# Editing an antibody interface against RidA

Target, the bacterial enamine deaminase RidA: MYRVAGNNQVLYTPVVAVQTGDHVHIYVSGRTSRLLDGSLAGEGDMRAQLRLTCENVGKALAGVGATFADVVRTNTYATDLDAYYRCVDERAKFFTDPLPTSTVVGVTRLAMPGMLVEIEVEAIIEPERLRVEG

Starting antibody Fv: VH: EVQLVESGGGLVQPGGSLRLSCAASGYTFTDHEINWVRQAPGKGLEWVGWIYPKYGNKTYAADFKRRFTFSLDTSKSTAYLQMNSLRAEDTAVYYCAKNLEDEDESSNALAVWGQGTLVTVSS VL: DIQMTQSPSSLSASVGDRVTITCSASQDIYENLNWYQQKPGKAPKVLIYFADKLLSGVPSRFSGSGSGTDFTLTISSLQPEDFATYYCQQFFGTKGTFGQGTKVEIK

Folding the sequences together gives this model.
Amino acid sequence: MYRVAGNNQVLYTPVVAVQTGDHVHIYVSGRTSRLLDGSLAGEGDMRAQLRLTCENVGKALAGVGATFADVVRTNTYATDLDAYYRCVDERAKFFTDPLPTSTVVGVTRLAMPGMLVEIEVEAIIEPERLRVEG
Amino acid sequence: EVQLVESGGGLVQPGGSLRLSCAASGYTFTDHEINWVRQAPGKGLEWVGWIYPKYGNKTYAADFKRRFTFSLDTSKSTAYLQMNSLRAEDTAVYYCAKNLEDEDESSNALAVWGQGTLVTVSS
Amino acid sequence: DIQMTQSPSSLSASVGDRVTITCSASQDIYENLNWYQQKPGKAPKVLIYFADKLLSGVPSRFSGSGSGTDFTLTISSLQPEDFATYYCQQFFGTKGTFGQGTKVEIK
């Protein structure tokens, strides 16, 4: 089992990779439009938050040797589903063929005021591709 | 100023291949997708697909994904469209285009277009 | 794939007329619809994005409306420079599909 260290890691691990036999299952904690300093980018702007959220998913995947093509599952949480679907082309830039399985649900709020969208993903890669950092 | 410049069009025989270039300037190349759109003479606009330079991910319209391939050279801020097994119906002006993105708004609308490059597929 | 149907395919109108062009999508696309103008020999230009948002610098005689499956581009008072072909484009999800176009001819 490999765990990626994160900034201010008090309540959760950003990425966990679990090897079982011939594959590694990667769990990525929900990403949002938070920057490295912890501040929220794109306040009030679903399109900007969705794009940056997907970029942050990409960074988390790349950190363990995975890509968007390895993603098999997404769960998406949005405070305004109509706003989300008006911007869904932003998500579509990242999650292309082969498409992952997907759940999208509306929620009252997310963990930080001003967060509009959060995406968690699961990916599967071959063990040879796993990057493990000290 | 944001600019896109297509090149590489010309005359090619059926069954042949051709690579088009789209040189981008005036913005951060990796931050925005590049769309390809074609227009056969006297016909409407046909969306070919797009590529997102930051991750290299791409989407093709169904009619093109077996014969056309997108690629990039990020060091030159250039996107490429490789066309193989060309047919007469591929004769068209080919455009590259960039989405609307400024400080107050972003959208998938294609706000910046190149001048286009003509591909003629003929015996 | 999402199909876009424009109507009419062509029209003739006089300077000062109100011109209406419609676009129908084969499924709900919310407001993910753009309108373009193309003059002969030129690349297209976006007029309206997100169904009803006028791009900066586009004359206010152009307007868009609609959501879901049915959309309208309106030119409130046609000018000689509005001779062009107009395209709608949906971009819901991974693919961007154009309508077949509407040619506007000035009488």

The site is largely helical. The starting heavy chain (HC) sits over RidA Glu55, Lys93 and Phe94, and the light chain (LC) over Tyr85, Arg86 and Val88. Antibody residues are numbered sequentially along each chain and marked HC or LC; unmarked residues are RidA's.

All structures and binding effects are predictions from modelled interfaces, not measurements. Each candidate is compared with the baseline, the best design so far.

## 1. HC E33Y/LC F91D

The edits replace HC Glu33, which forms a salt bridge with Lys93, and LC Phe91, which grazes Asp89. The modelled interaction gets weaker. No reliable pose emerges, but removing a charge pair and putting an acid near Asp89 could both be costly.

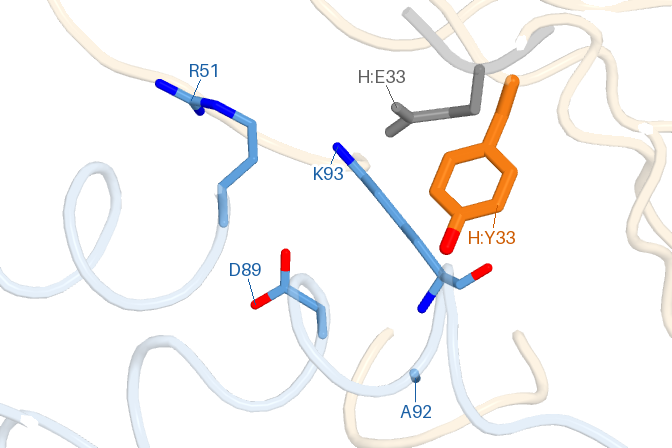
HC E33Y near Asp89 and Lys93, with the old side chain gray, the new one orange and RidA residues blue. These views use one predicted model apiece and draw its polar contacts as dashes; the description keeps to bonds found in a majority of the models.

## 2. HC H32Y/LC Y30E/E31D/G93R

LC Tyr30 rests against Asp82, Tyr85 and Arg86, and LC Glu31 pairs with Arg86. HC His32 only brushes Arg51, as LC Gly93 does Val88, Asp89 and Ala92. With all four replaced, the modelled interaction is much weaker. The pose is uncertain, though losing the ring and shortening the acid plausibly loosen the hold around Arg86.

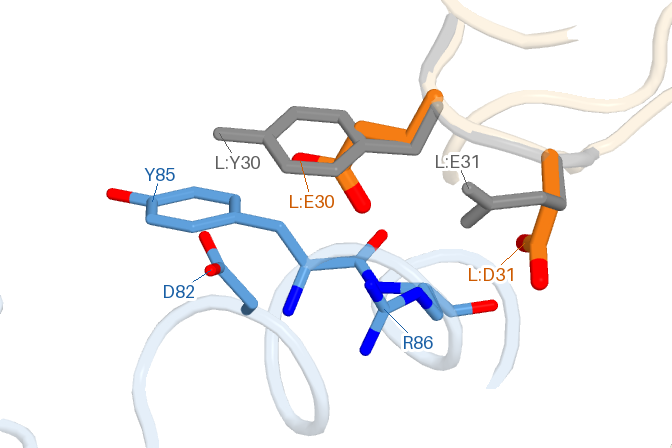
LC Y30E/E31D laid onto the earlier pose, beside Asp82, Tyr85 and Arg86.

## 3. LC N32V/F92Y

Before these edits, LC Asn32 lies against Arg86, and LC Phe92 against Tyr85 and Val88. The modelled interaction weakens. There is no dependable pose to explain it, although valine may suit this charged patch poorly.

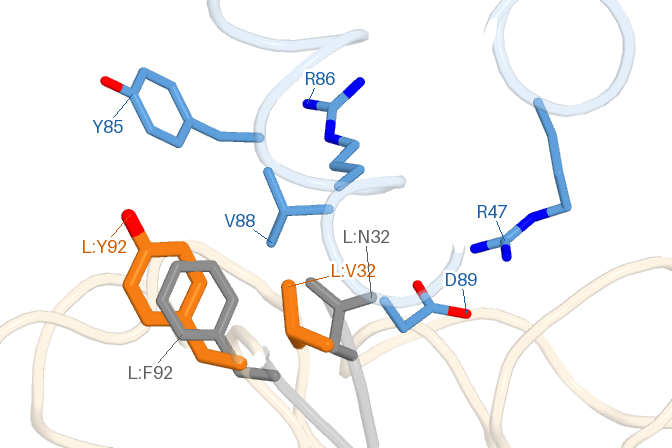
LC N32V/F92Y near Tyr85, Arg86 and Val88.

## 4. HC N108W/LC T94N

HC Asn108, in CDR-H3, hydrogen-bonds to Asp89, and LC Thr94 touches Ala92. The edits strengthen the modelled interaction, making this candidate the baseline. HC Trp108 lies against Asp89 without the hydrogen bond, and LC Asn94 still meets Ala92. LC Phe91 now presses on Asp89, and LC Tyr30 bonds to Asp82. Fuller packing around Asp89 may be the benefit.

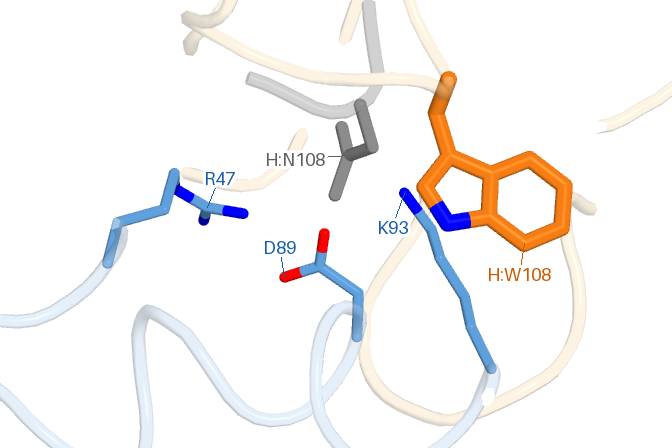
HC N108W near Arg47, Asp89 and Lys93.

## 5. HC Y55M/E105L

HC Tyr55 sits against Phe68 and Phe94, while the backbone of HC Glu105 hydrogen-bonds to Arg47. The modelled interaction is essentially unchanged, and the baseline stays. HC Met55 shifts to Gly58, and HC Leu105 has no stable contact. New bonds from HC Glu33 and HC Tyr52 to Arg51 may offset the losses.

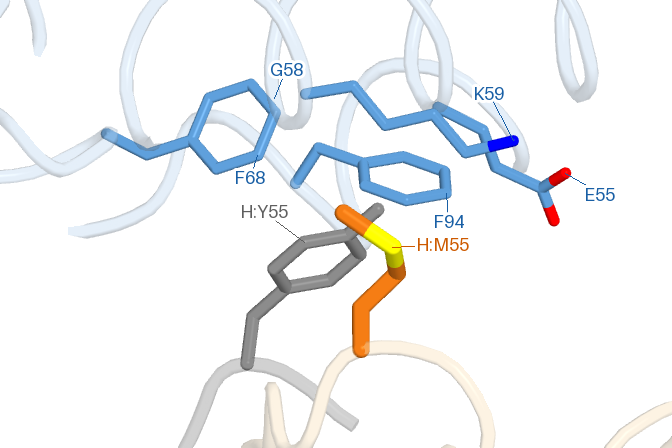
HC Y55M near Gly58, Phe68 and Phe94.

## 6. HC Y52W/E101R

HC Tyr52 contacts Phe94, whereas HC Glu101 has no lasting partner. The modelled interaction gets stronger, and both edits join the baseline. HC Trp52 spans Lys93 and Phe94, HC Trp108 reaches Lys93, and LC Asn94 bonds to the Ala92 backbone. Broader ring coverage is a plausible cause. HC Arg101 lies near the like charges of Arg51 and Lys93, so its contacts suggest no benefit here.

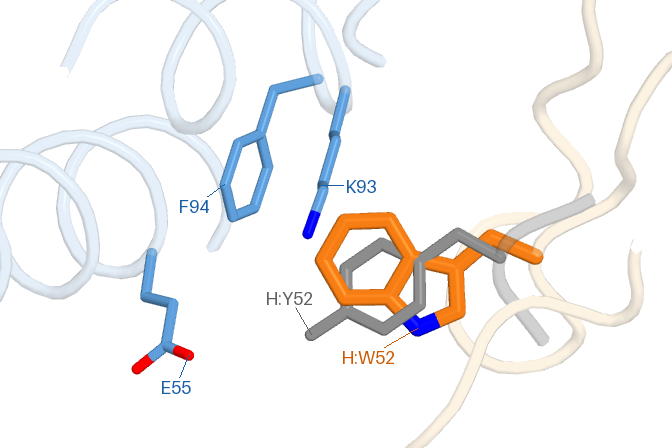
HC Y52W near Glu55, Lys93 and Phe94.

## 7. LC E31F/F92A

These edits replace LC Glu31, the salt-bridge partner of Arg86, and LC Phe92, which covers Val88. The result is a far weaker modelled interaction. Neither new side chain keeps a contact, so the light chain probably loses both an electrostatic and a hydrophobic anchor.

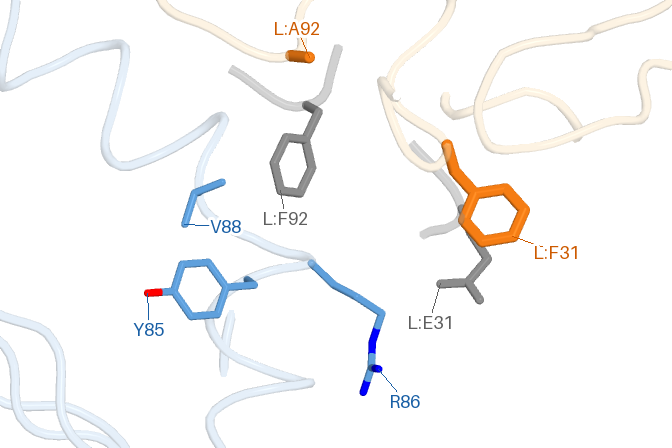
LC E31F/F92A near Tyr85, Arg86 and Val88.

## 8. HC Y55F/LC N94L

HC Tyr55 meets Phe68 and Phe94, and LC Asn94 bonds to the Ala92 backbone. The modelled interaction weakens sharply. HC Phe55 keeps both aromatic contacts, while LC Leu94 touches Asp89, Ala92 and Lys93 but cannot make the hydrogen bond. A nonpolar group among these charges may be unfavorable, though the lost tyrosine hydroxyl could also matter.

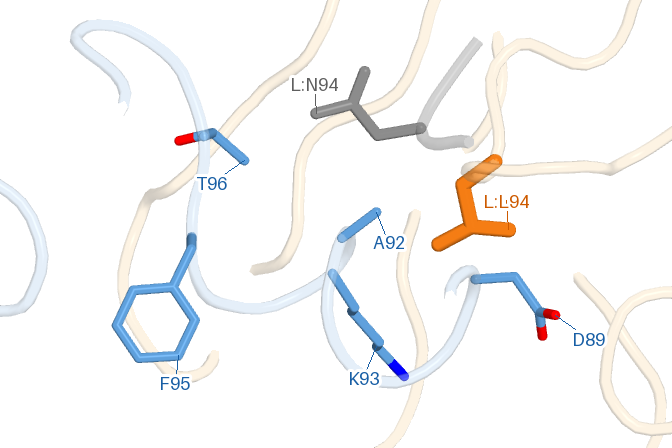
LC N94L near Asp89, Ala92 and Lys93.

## 9. HC S106L/LC Y30T

HC Ser106 has no regular contact, whereas LC Tyr30 bonds to Asp82 and lies along Tyr85 and Arg86. The edits give a weaker modelled interaction. HC Leu106 finds no partner, LC Thr30 scarcely reaches the helix, and LC Glu31 and LC Asn32 lose their bonds to Arg86. The ring probably helps position its neighbors.

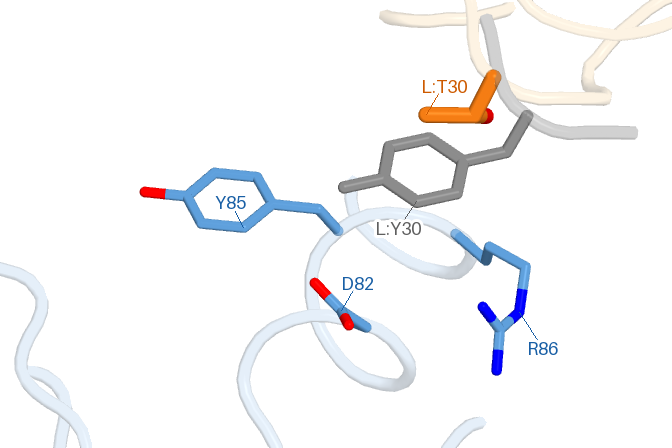
LC Y30T near Asp82, Tyr85 and Arg86.

## 10. HC W52V/LC F91Y

HC Trp52 covers Lys93 and Phe94, and LC Phe91 abuts Asp89. The modelled interaction becomes much weaker. LC Tyr91 keeps its contact, but HC Val52 only skims Lys93, and HC Trp50 and HC Trp108 also lose contacts. Valine is probably too small for this surface.

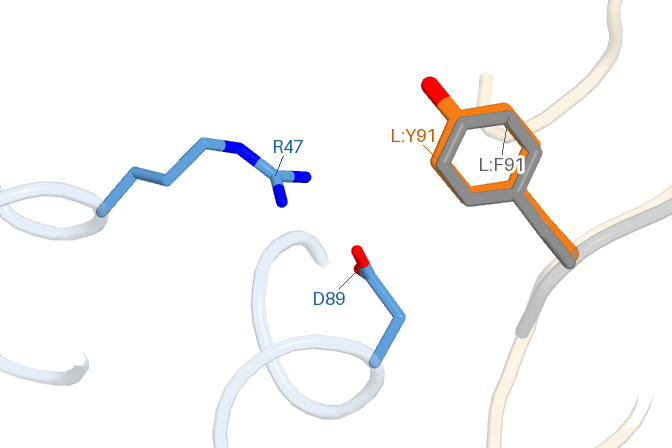
LC F91Y near Arg47 and Asp89.

## 11. HC W52Y/LC N94S

This candidate restores tyrosine in place of HC Trp52, on Lys93 and Phe94, and shortens LC Asn94, bonded to Ala92. Again the modelled interaction is weaker. HC Tyr52 retains only Phe94, and LC Ser94 hardly meets Ala92. Reduced reach at either position could be responsible.

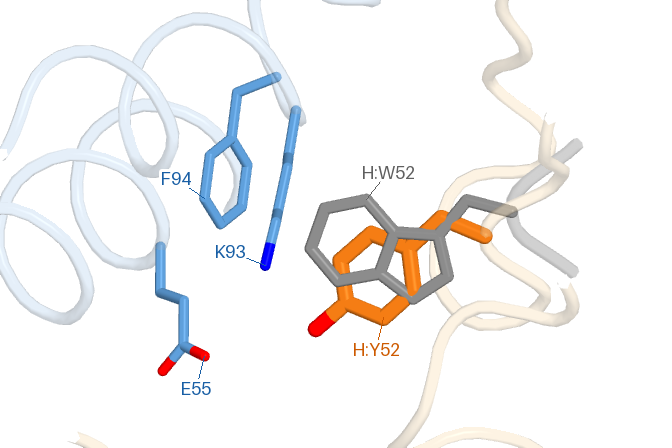
HC W52Y near Glu55, Lys93 and Phe94.

## 12. LC N32K/F92Y/G93Y/G96W

LC Asn32 hydrogen-bonds to Asp89 and the Arg86 backbone, and LC Phe92 touches Val88. LC Gly93 grazes Asp89 and Ala92, while LC Gly96 makes no consistent contact. The modelled interaction gets stronger, and all four edits enter the baseline.

LC Lys32 forms a salt bridge with Asp89 and bonds to the Tyr85 and Arg86 backbones. LC Tyr93 covers Val88 and Ala92 and bonds to Arg91, and LC Trp96 meets Lys93. LC Tyr92 makes only glancing contact, and LC Asn94 loses its backbone bond. The charge pair and the rings filling space left by glycines likely outweigh these losses, though no edit is isolated.

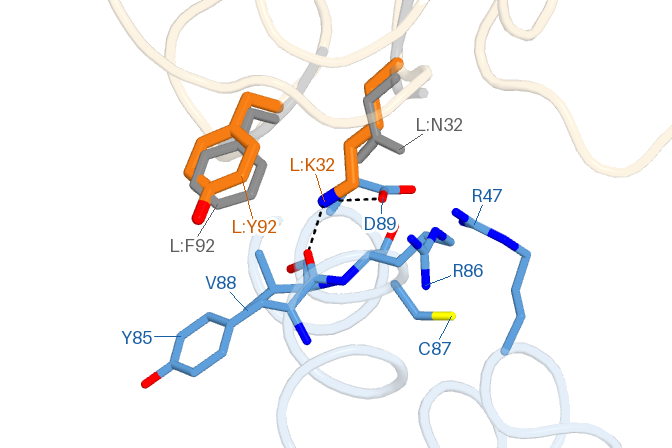
LC N32K/F92Y near Tyr85, Arg86, Val88 and Asp89.

## 13. HC N57Q/LC Y93R

HC Asn57 bonds to the backbones of Lys93 and Phe94, while LC Tyr93 engages Val88, Arg91 and Ala92. Replacing them greatly weakens the modelled interaction. HC Gln57 bonds only to Phe94, and LC Arg93 retains only Val88. The longer amide may fit less well, and a positive charge probably makes a poor neighbor for Arg91.

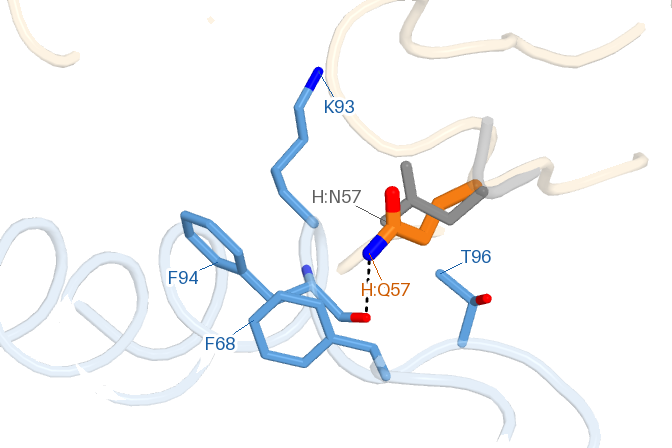
HC N57Q near Lys93, Phe94 and Thr96.

## 14. HC R101K/LC E31Q

In this baseline HC Arg101 pairs with Glu90, despite nearby Arg47 and Arg51, and LC Glu31 pairs with Arg86. The modelled interaction gets weaker. Neither replacement holds a contact, and LC Trp96 leaves Lys93. Losing two salt bridges is the likely reason: glutamine lacks the charge, and lysine lacks arginine's broad bonding group.

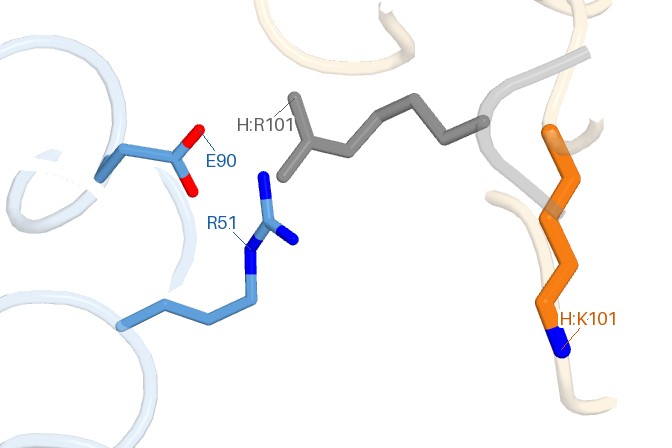
HC R101K near Arg51 and Glu90.

## 15. HC W52F/S106D

HC Trp52 lies across Lys93 and Phe94, and HC Ser106 brushes Arg47 and Glu90. A much weaker modelled interaction follows. HC Asp106 gains a salt bridge with Lys93, but HC Phe52 only grazes that lysine and leaves Phe94. The smaller ring may cost more than the bridge supplies, or the acid may sit too near Glu90.

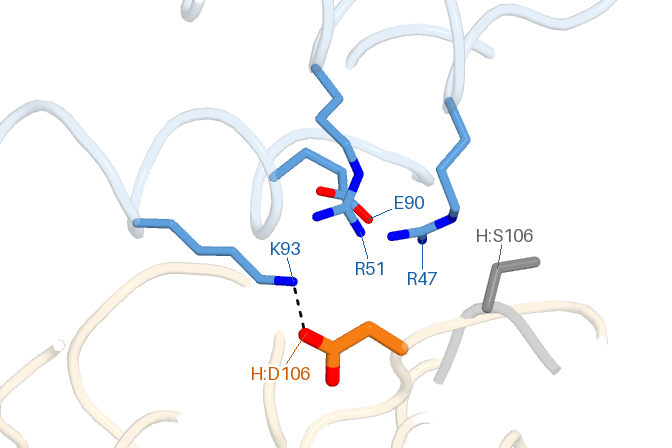
HC S106D near Arg47, Glu90 and Lys93.

## 16. HC N108W reversed, with LC edits: HC W108N/LC Y30W/K32Y/Y93V

HC Trp108 spans Asp89, Glu90 and Lys93, and LC Tyr30 flanks Tyr85 and Arg86. LC Lys32 pairs with Asp89, while LC Tyr93 contacts Val88, Arg91 and Ala92. The modelled interaction is far weaker.

LC Trp30 keeps both contacts, and LC Tyr32 adds backbone bonds but gives up the salt bridge. HC Asn108 only hydrogen-bonds to Lys93, LC Val93 loses contact, and HC Arg101 leaves Glu90. The extra hydrogen bonds apparently cannot replace the lost packing and charge pairs.

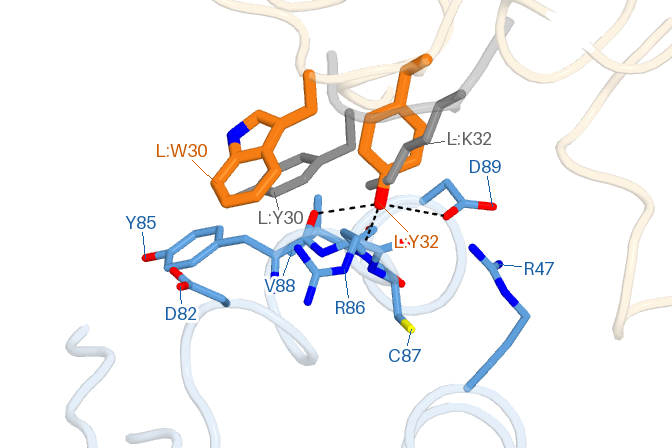
LC Y30W/K32Y near Tyr85, Arg86, Val88 and Asp89.

## Best design

Candidate 12 is the best overall, carrying HC Y52W/E101R/N108W and LC N32K/F92Y/G93Y/T94N/G96W. Its interface is confidently predicted, and its modelled interaction is far stronger than that of the starting Fv.

Final sequence: VH: EVQLVESGGGLVQPGGSLRLSCAASGYTFTDHEINWVRQAPGKGLEWVGWIWPKYGNKTYAADFKRRFTFSLDTSKSTAYLQMNSLRAEDTAVYYCAKNLRDEDESSWALAVWGQGTLVTVSS VL: DIQMTQSPSSLSASVGDRVTITCSASQDIYEKLNWYQQKPGKAPKVLIYFADKLLSGVPSRFSGSGSGTDFTLTISSLQPEDFATYYCQQFYYNKWTFGQGTKVEIK

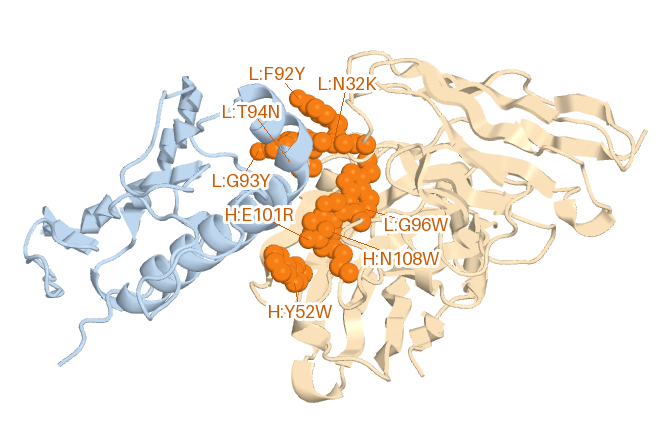
The final complex, with RidA pale blue, the Fv pale orange and side chains that differ from the start as orange spheres.

## What the predictions favor at this site

Every candidate combines edits, so individual preferences are inferred. The predictions favor large aromatics along the helix from Tyr85 to Phe94. Tryptophans at HC 52, HC 108 and LC 96 surround Lys93, the first two also covering Phe94 and Asp89, respectively. LC Tyr30 flanks Tyr85 and Arg86, and LC Tyr93 covers Val88 and Ala92 while bonding to Arg91.

They also favor matched charges with enough reach: LC Glu31 for Arg86, LC Lys32 for Asp89, HC Arg101 for Glu90 and HC Glu33 for Lys93. Asparagine suits HC 57, where it bonds to the target backbone, and LC 94, beside Ala92.

Changes to avoid, on these predictions, are shrinking the contacting rings at HC 52, HC 108, LC 30 or LC 93, removing the salt bridges, and placing arginine at LC 93 or leucine at LC 94. An added salt bridge or hydrogen bond does not reliably make up for lost aromatic coverage.